# Mutating a nanobody against TonB

A proline set in a β-strand marks this site on the TonB protein of Methylobacterium. Nearby lie a helix bearing valines, a leucine and an arginine, and strands carrying charges of both signs. The binder is a 113-residue nanobody. Every structure and effect reported here is computed by a model, and none is measured.

Target sequence: MSSRLLTHGTVLLGLLLVPWPAQARTGVTPAVRNWLSALVTRIDAVDRTDRRGETRGAAGTVVVRVAIAPDGSVRQAEIESSSGSPGLDRRALRAVRGASPFKPPPAELLAETGVADLSVPVQFGP

Starting binder: EVQLVESGGGVVQPGGSLRLSCVASRITEPLFFMAWYRQTPGNQRDWLATIFIGGKTFYADSVKGRFTVSRDNAKNTVYLQMNSLRPEDTALYYCRDLTLKYWGQGTLVTVSS

Modelled complex:
């Protein structure tokens, strides 16, 4: 236990007199959480309407790297991690690309690169 | 500048267990998705598991049933519990944030008989 008198760390009092936005939270913002949930739901809905049928009954997980523009359009989608089945991999890409456009991504996801660049697991089967 | 630090690697016998940790530091906001990857010499990094901020998990078939990913948002930490380890699990293990921007330095896991 330190008994240090760290009162010198309070010299920022001048900044405290300005109206200050709420402290940054350590959790996921509701906007990002809701958008990610909608993204997953949209991909699933698109896949369920895909009647190509070549992978019916197959199980596996594909990880798709996707870049989503501010308007919600898919800029790029590629397989990051294959399921081991080329058919499931193609199905995952179709579902992600066919879900374009998504709702516009929240600003937090665009701040660094101007796109929402995500690694999305897409699970098929039980 | 965000920094991810993996720890908990080591040498273990086949059938053994290890728990890896990934601590995110120098952040003012939490990371949204966290994922574990591993890499053997001369190969691409292979995805192993992803955990969503709400706790939902996804696993590569090669580790499903043996590995469990979890997170502690209060500590900005993600864990990988590895059970029933096999020699082919020998690799550098990395964590990565959902924005795909930051990698940790890796922690070495060696499974040898």
């Amino acid at each position: 236990m330190s008994s240090r008198l760290l009162t010198h760390g309070t010299v920022l009092l001048g900044l405290l007199l300005v109206p200050w936005p709420a402290q940054a939270r350590t959790g996921v913002t509701p906007a990002v959480r809701n958008w990610l949930s909608a993204l997953v739901t949209r991909i699933d809905a698109v896949d369920r309407t895909d009647r190509r049928g070549e992978t019916r009954g197959a199980a596996g997980t594909v990880v798709v790297r996707v870049a989503i523009a501010p308007d919600g359009s898919v800029r790029q989608a590629e397989i990051e991690s294959s399921s081991g089945s080329p058919g499931l991999d193609r199905r995952a890409l179709r579902a992600v690309r066919g879900a374009s456009p998504f709702k516009p991504p929240p600003a937090e996801l665009l701040a660094e690169t101007g796109v929402a660049d995500l690694s999305v697991p897409v699970q098929f089967g039980p | 500048e965000v920094q991810l630090v993996e720890s908990g690697g080591g040498v273990v016998q086949p059938g053994g267990s290890l728990r890896l940790s990934c601590v995110a530091s120098r952040i003012t906001e939490p990371l949204f998705f966290m994922a574990w990857y591993r890499q053997t010499p001369g190969n691409q990094r292979d995805w192993l598991a992803t955990i969503f901020i709400g706790g939902k998990t996804f696993y590569a078939d090669s580790v499903k049933g043996r590995f469990t990913v979890s997170r502690d948002n209060a500590k900005n930490t993600v864990y990988l519990q590895m059970n029933s380890l096999r020699p082919e699990d020998t690799a550098l293990y990395y964590c990565r944030d959902l924005t795909l921007k930051y990698w940790g330095q890796g922690t070495l896991v060696t499974v040898s008989s």

Numbering runs sequentially along each chain and follows no antibody scheme. All mutations are in the binder, and each candidate is built on and compared with the working design, the best one so far.

## P30L/R96Y/L98I

P30L/R96Y/L98I is predicted to be strongly unfavorable for binding TonB. In the starting design, CDR1 Pro30 rests against target Thr26, Gly27 and Val28. In CDR3, Arg96 sits near the like-charged target Arg65, and Leu98 grazes target residues 117 to 119. The model cannot place the mutant reliably. Losing proline may loosen CDR1, or tyrosine may fit poorly, but the three effects cannot be separated. The starting design stays.

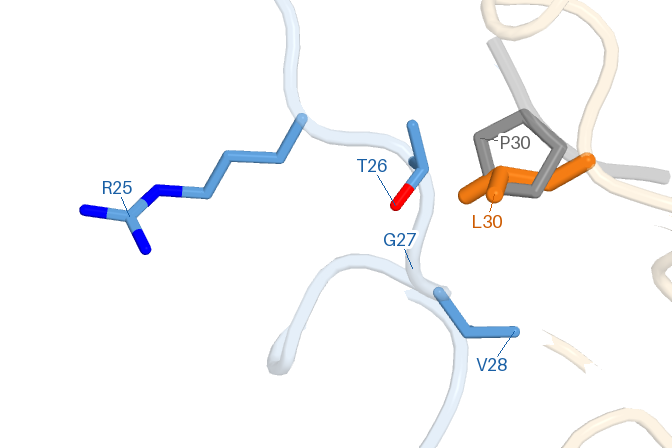
P30L is laid onto the earlier pose near target Thr26, Gly27 and Val28, with the old side chain gray, the new one orange and target residues blue. Throughout, dashed lines are the polar contacts of just the one model drawn; the description keeps to bonds found in a majority of the models.

## F32L/L98D/L100R

Within the binder, the F32L/L98D/L100R change increases predicted affinity. Phe32 in CDR1 touches target Val28 and Val32, whereas the smaller Leu32 reaches Val32, Leu36 and Leu109, suggesting a better fit among these aliphatic side chains. Asp98 settles against target Ser119 and forms a backbone-to-backbone hydrogen bond with it. Arg100, like the leucine before it, only brushes target Asp117.

Elsewhere, binder Arg96 gains a hydrogen bond to target Ser119 and Lys101 gains one to the backbone of target Asp117, while framework Tyr37 loses its bond to target Glu80. No single mutation can take the credit. All three enter the working design.

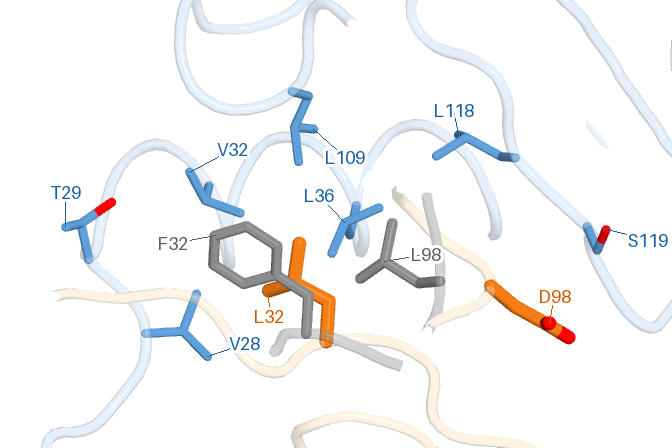
F32L and L98D are shown with target Val32, Leu36, Leu109 and Ser119.

## T50N

Per the model, binding after T50N moves sharply downward. Thr50 in CDR2 lies against target Pro121, and the asparagine variant has no dependable bound arrangement. Threonine offers a methyl group to the nonpolar proline ring, so a polar amide probably suits this spot less well. Thr50 is retained.

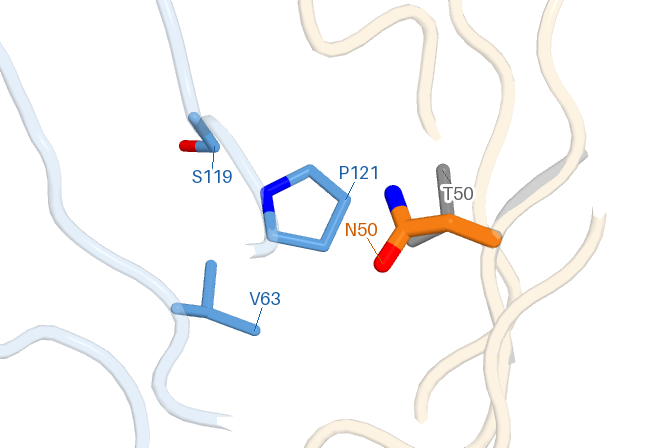
T50N is overlaid on the earlier pose beside target Val63, Ser119 and Pro121.

## F52R

F52R leaves the modelled hold on the target much looser. CDR2 Phe52 covers Leu36 and Val40 on the target helix, and with arginine there the docking becomes uncertain. The likely cost is a charge placed against a greasy surface, with nothing there to neutralize it. The working design keeps Phe52.

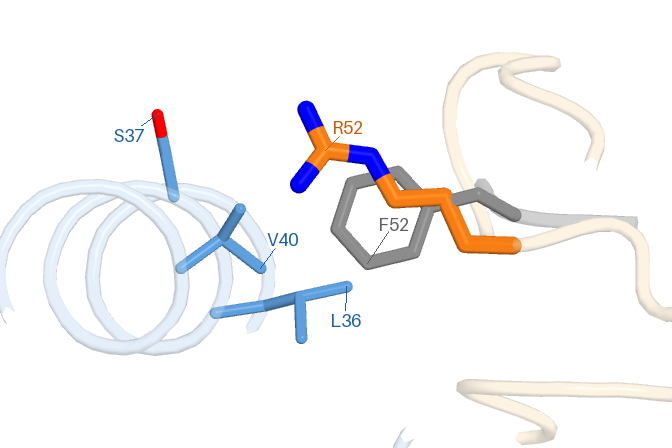
F52R appears with target Leu36, Ser37 and Val40.

## I53E

Incorporating I53E is expected to boost affinity. Ile53 in CDR2 makes nonpolar contact with target Val28, Arg33 and Leu36. Glu53 keeps only the Arg33 contact but adds a salt bridge to it. Pairing this charge apparently outweighs both the reduced packing and the loss of the hydrogen bond from binder Lys101 to the backbone of target Asp117. I53E is carried forward.

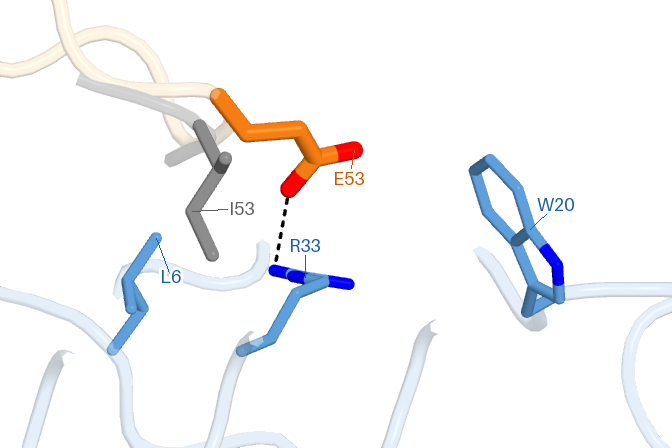
I53E is shown near target Arg33, with the old binder laid onto the new pose.

## F52S/F58A/D98L

For F52S/F58A/D98L, the prediction is heavily unfavorable. In the working design, Phe52 touches target Val40 and Pro121, CDR2 Phe58 touches Pro121 and Gln123, and Asp98 bonds through its backbone to target Ser119. The model finds no convincing complex for the variant. Removing two aromatic rings plausibly uncovers the proline, though the return to Leu98 may also contribute. None of the three is kept.

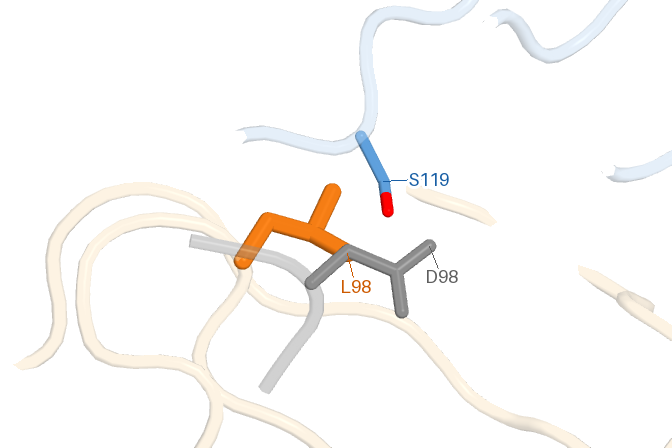
D98L is drawn beside target Ser119.

## T50E/T99S/K101P

The T50E/T99S/K101P change greatly decreases the binder's computed affinity. Beforehand, Thr50 meets target Pro121, and CDR3 Thr99 meets target Leu118. Lys101, although near the positive target Arg65, forms a salt bridge with Asp117 and a hydrogen bond with Ser119.

No reliable placement emerges afterward. Glutamate brings charge to a nonpolar contact, serine lacks threonine's methyl group, and proline has neither lysine's charge nor a backbone NH. Any of these could matter, and the candidate is dropped.

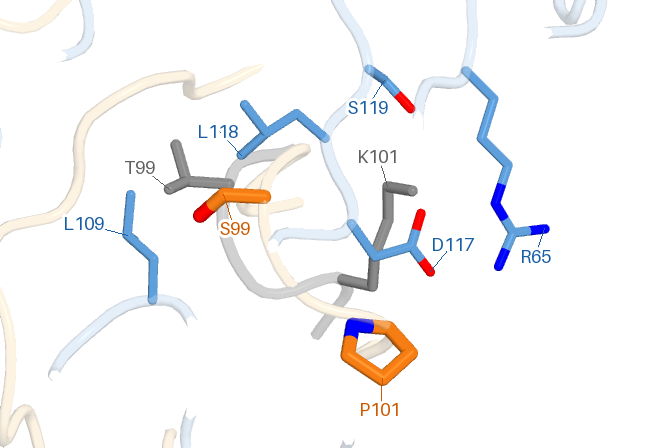
K101P and T99S are overlaid on the earlier pose near target Arg65, Asp117, Leu118 and Ser119.

## E53L

After E53L, modelled binding falls steeply. Leucine cannot form the salt bridge with target Arg33 and hardly reaches that residue. Binder Tyr37 regains its hydrogen bond to target Glu80, but binder Phe33, Arg96 and Lys101 lose contacts with target Leu36, Ser119 and Leu118, respectively. Together with I53E, this suggests that position 53 does better with an acid than with an aliphatic side chain. Glu53 stays.

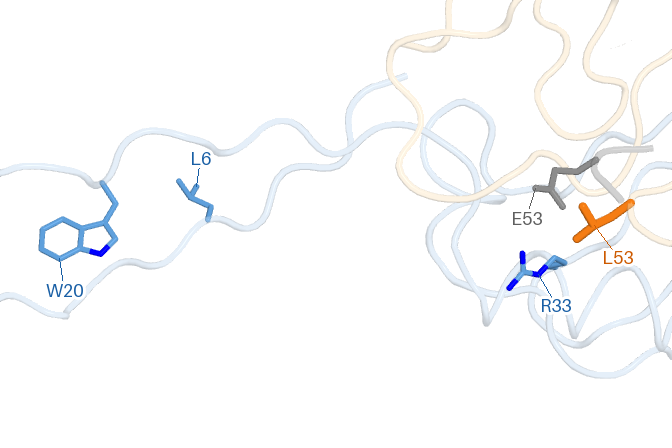
E53L is shown with target Leu6, Trp20 and Arg33.

## P30D/F58Y/D98E

P30D/F58Y/D98E leaves the predicted hold about as it was. Pro30 has no persistent target contact at this stage, while Asp30 hydrogen-bonds to target Thr29. Tyr58 preserves the ring contacts with target Pro121 and Gln123. Glu98 preserves the bond to target Ser119, as is reasonable for an interaction between backbones.

Binder Phe33 and Thr99 pick up contacts, while Leu32 and Lys101 each give one up. The conservative changes at 58 and 98 look tolerable, although opposing effects could be cancelling. The working design is unchanged.

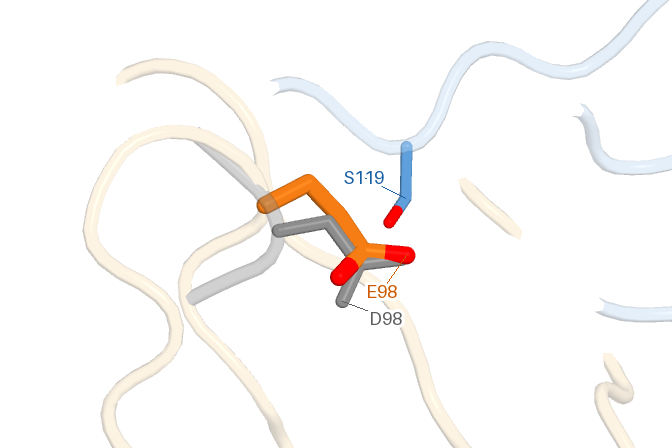
D98E appears next to target Ser119.

## P30T

Incorporating P30T is predicted to reduce affinity. Neither proline nor threonine holds a lasting contact with the target here. Farther away, binder Lys101 loses its hydrogen bond to target Ser119, and Tyr37 gains one to target Glu80. These contacts do not clearly explain the decline, though an effect on CDR1 shape is possible. Pro30 remains.

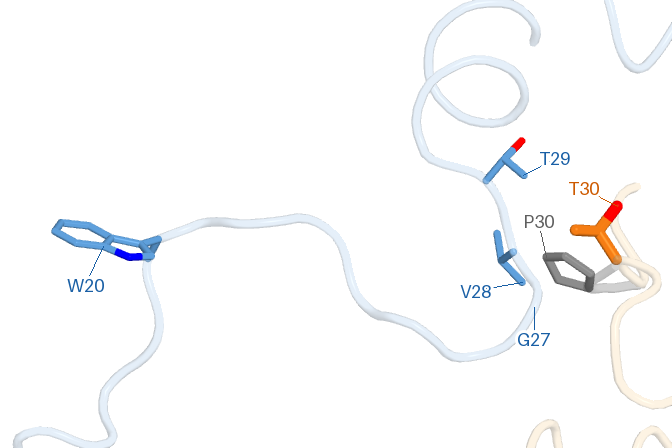
P30T is drawn with target Trp20, Gly27, Val28 and Thr29.

## E29K/L32Y/E53Y

E29K/L32Y/E53Y is computed to be highly unfavorable. CDR1 Glu29 lies near the like-charged target Glu108, so lysine could in principle relieve a repulsion. However, Tyr32 puts a large, polar-tipped ring where leucine meets target Val32 and Leu36, and Tyr53 removes the charge that pairs with target Arg33. The model cannot settle on a binding mode, so any benefit from Lys29 is hidden. The candidate is set aside.

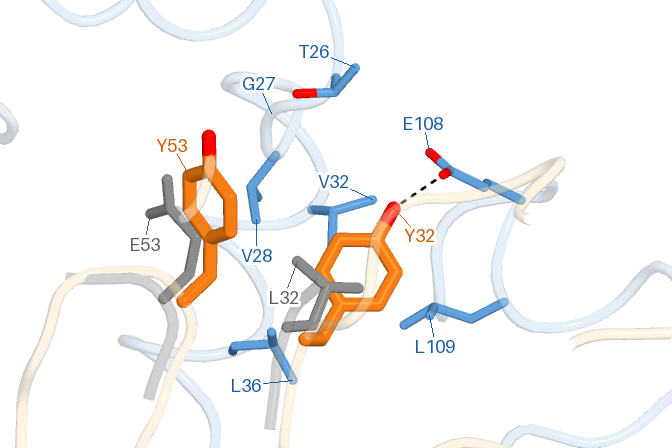
L32Y and E53Y are shown with target Val28, Val32, Leu36 and Leu109.

## E29S/E53I/G54Y

Within the binder, E29S/E53I/G54Y lowers predicted affinity by a wide margin. Ser29 removes the charge near target Glu108 and just skims target Thr26. Ile53 touches target Val28 in place of bridging to Arg33. In CDR2, Tyr54 lies against that arginine, which Gly54 only grazes.

The binder shifts, gaining nonpolar contacts through Leu32 and Phe33 but losing the hydrogen bonds from Arg96 and Asp98 to target Ser119. The added packing seems a poor exchange for the lost polar links. The working design stands.

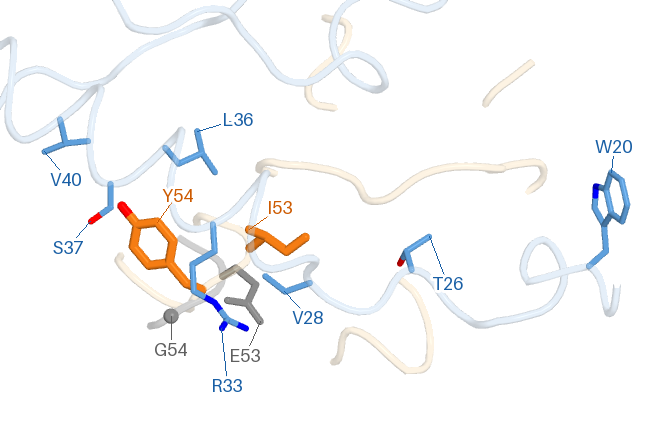
G54Y and E53I appear with target Val28, Arg33 and Leu36.

## F33Y/F58T/T99R

Per the model, F33Y/F58T/T99R sends binding far downward. CDR1 Phe33 normally contacts target Leu36, Phe58 contacts Pro121 and Gln123, and Thr99 contacts Leu118. The variant's position on TonB is unresolved. A hydroxyl at 33 and a charge at 99 may both suit their leucine partners badly, while threonine at 58 offers little surface. The causes remain entangled, and nothing is carried forward.

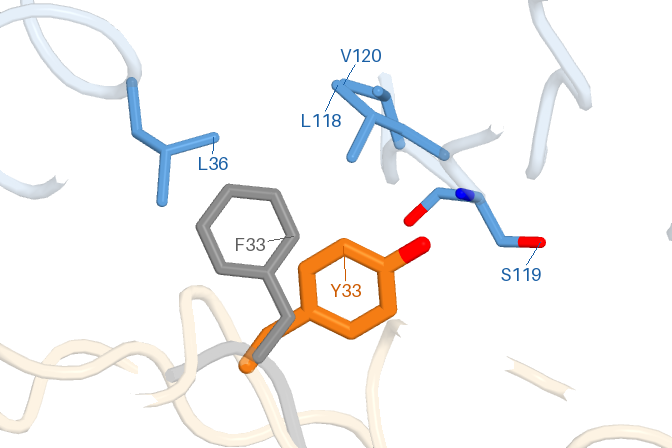
F33Y is laid onto the earlier pose near target Leu36, Leu118, Ser119 and Val120.

## F33I/E53T/K101P

F33I/E53T/K101P leaves the expected hold considerably looser. Isoleucine replaces the ring that touches target Leu36, and the other two mutations remove the charges that pair with target Arg33 and Asp117. The model gives no trustworthy complex. With two salt bridges removed at once, this candidate says little about Ile33 itself. It is not adopted.

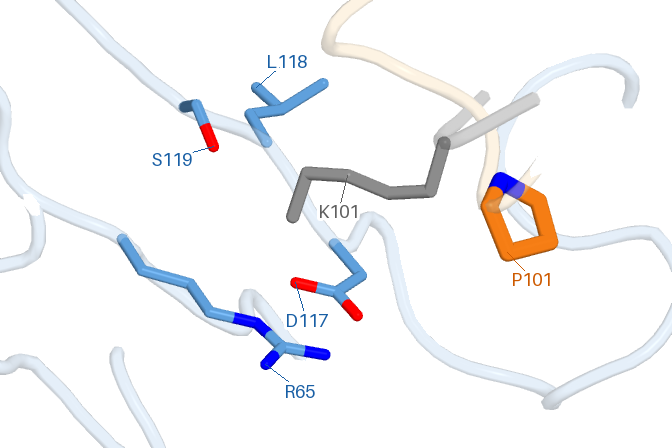
K101P is overlaid on the earlier pose with target Arg65, Asp117, Leu118 and Ser119.

## F58L

Incorporating F58L is expected to reduce affinity substantially. Leu58 touches the same target residues as phenylalanine, Pro121 and Gln123, so the contacts alone do not explain the loss. A flat aromatic face may stack on proline better than a branched side chain does, which would fit the apparent tolerance of Tyr58. Phe58 is kept.

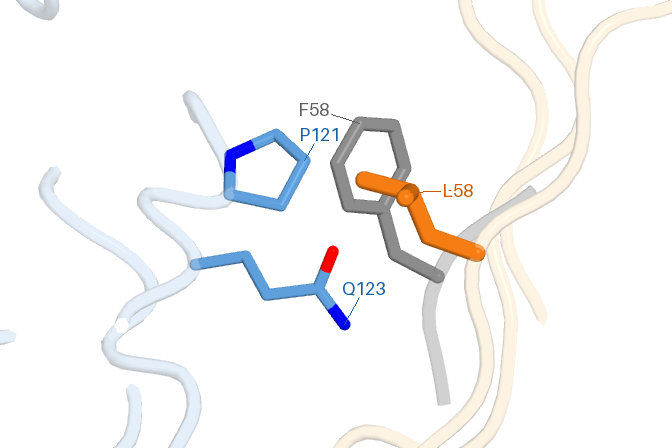
F58L is shown against target Pro121 and Gln123.

## G54E

G54E is predicted to be favorable for binding the target. Gly54 brushes target Arg33, and Glu54 makes no consistent target contact, so no direct interaction accounts for the gain. Extra negative charge near the arginine may help at a distance, or replacing glycine may steady CDR2. G54E joins the working design.

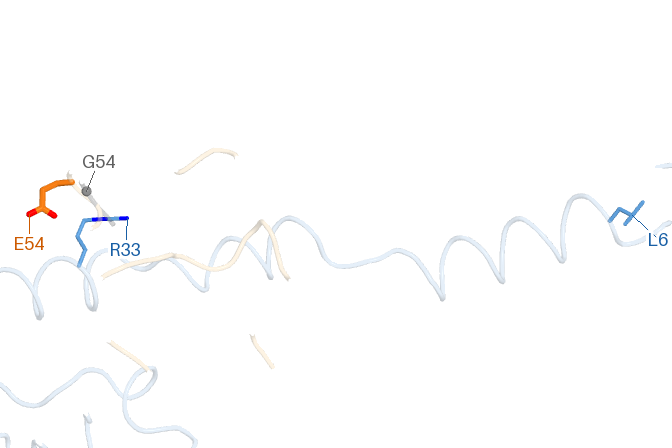
G54E is drawn with target Leu6 and Arg33.

## E29F/F33M/K101H

The E29F/F33M/K101H change increases the binder's modelled affinity. Position 29 stays peripheral, trading a light touch on target Val28 for light touches on Thr26 and Glu108. The flexible Met33 keeps phenylalanine's contact with target Leu36 and also reaches Leu118.

His101 gives up lysine's salt bridge with target Asp117 but hydrogen-bonds to that residue's backbone, to Ser119 and to Arg65. Being mostly neutral, histidine can plausibly accept a bond from an arginine that repels lysine.

The binder shifts, bringing Pro30, Leu32 and Phe52 against target Glu108, Leu109 and Leu36, respectively, while Trp47 and Thr99 each lose a contact. The gain belongs to the three mutations together, and all are kept.

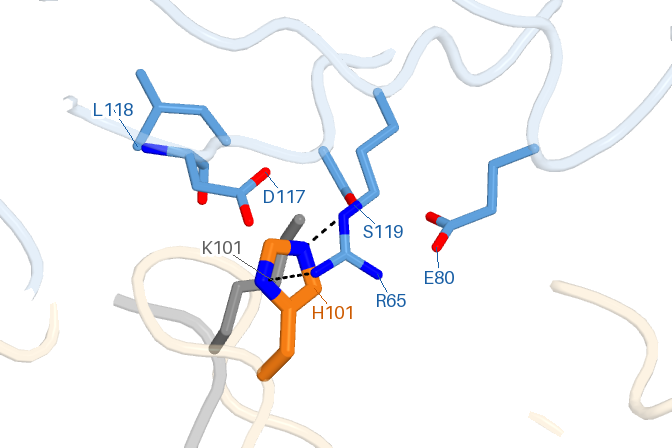
K101H is shown with target Arg65, Glu80, Asp117, Leu118 and Ser119.

## The resulting design

The best design overall carries E29F/F32L/F33M/I53E/G54E/L98D/L100R/K101H. Its predicted binding is far better than that of the starting design, and the model is confident in the interface.

Final binder: EVQLVESGGGVVQPGGSLRLSCVASRITFPLLMMAWYRQTPGNQRDWLATIFEEGKTFYADSVKGRFTVSRDNAKNTVYLQMNSLRPEDTALYYCRDDTRHYWGQGTLVTVSS

In this complex, binder Glu54 lies against target Arg33. Binder Arg96 forms a salt bridge with target Glu80, though it remains near Arg65, and Arg100 hydrogen-bonds to the backbones of target Glu108 and Leu110.

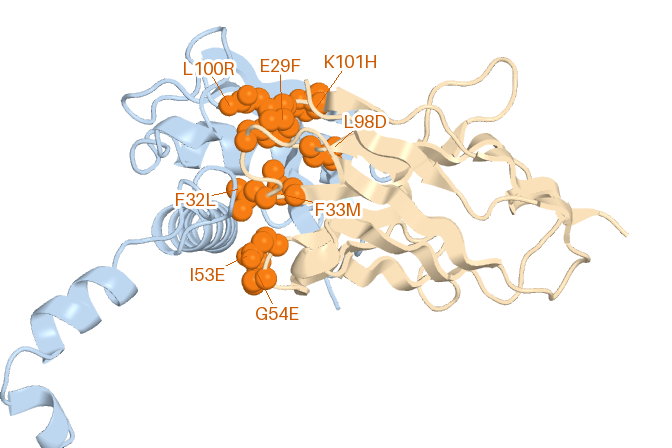
The whole final complex shows the target in pale blue and the binder in pale orange, with side chains that differ from the start as orange spheres.

## What TonB wants from a binder

The predictions favor nonpolar cover for target Pro121 and the nearby helix. That means threonine at binder position 50, phenylalanine at 52 and an aromatic ring at 58, with framework Trp47 against target Thr61 and Val63. They also favor an acid at 53 to pair with target Arg33, and a second glutamate at 54 for less certain reasons.

Other preferences rest on grouped mutations. Leu32 and Met33 fit the patch formed by target Val32, Leu36, Leu109 and Leu118. Along the target strand from Asp117 to Ser119, the favored CDR3 supplies hydrogen bonds from Arg96, the backbone of an acidic residue at 98, and His101.

Single mutations argue against asparagine at 50, arginine at 52, leucine at 53 or 58, and threonine at 30. Proline at 101 is suspect, but appears only alongside other changes. Broadly, the model favors keeping charge off the hydrophobic patches and keeping the polar links to target Arg33 and Ser119 intact.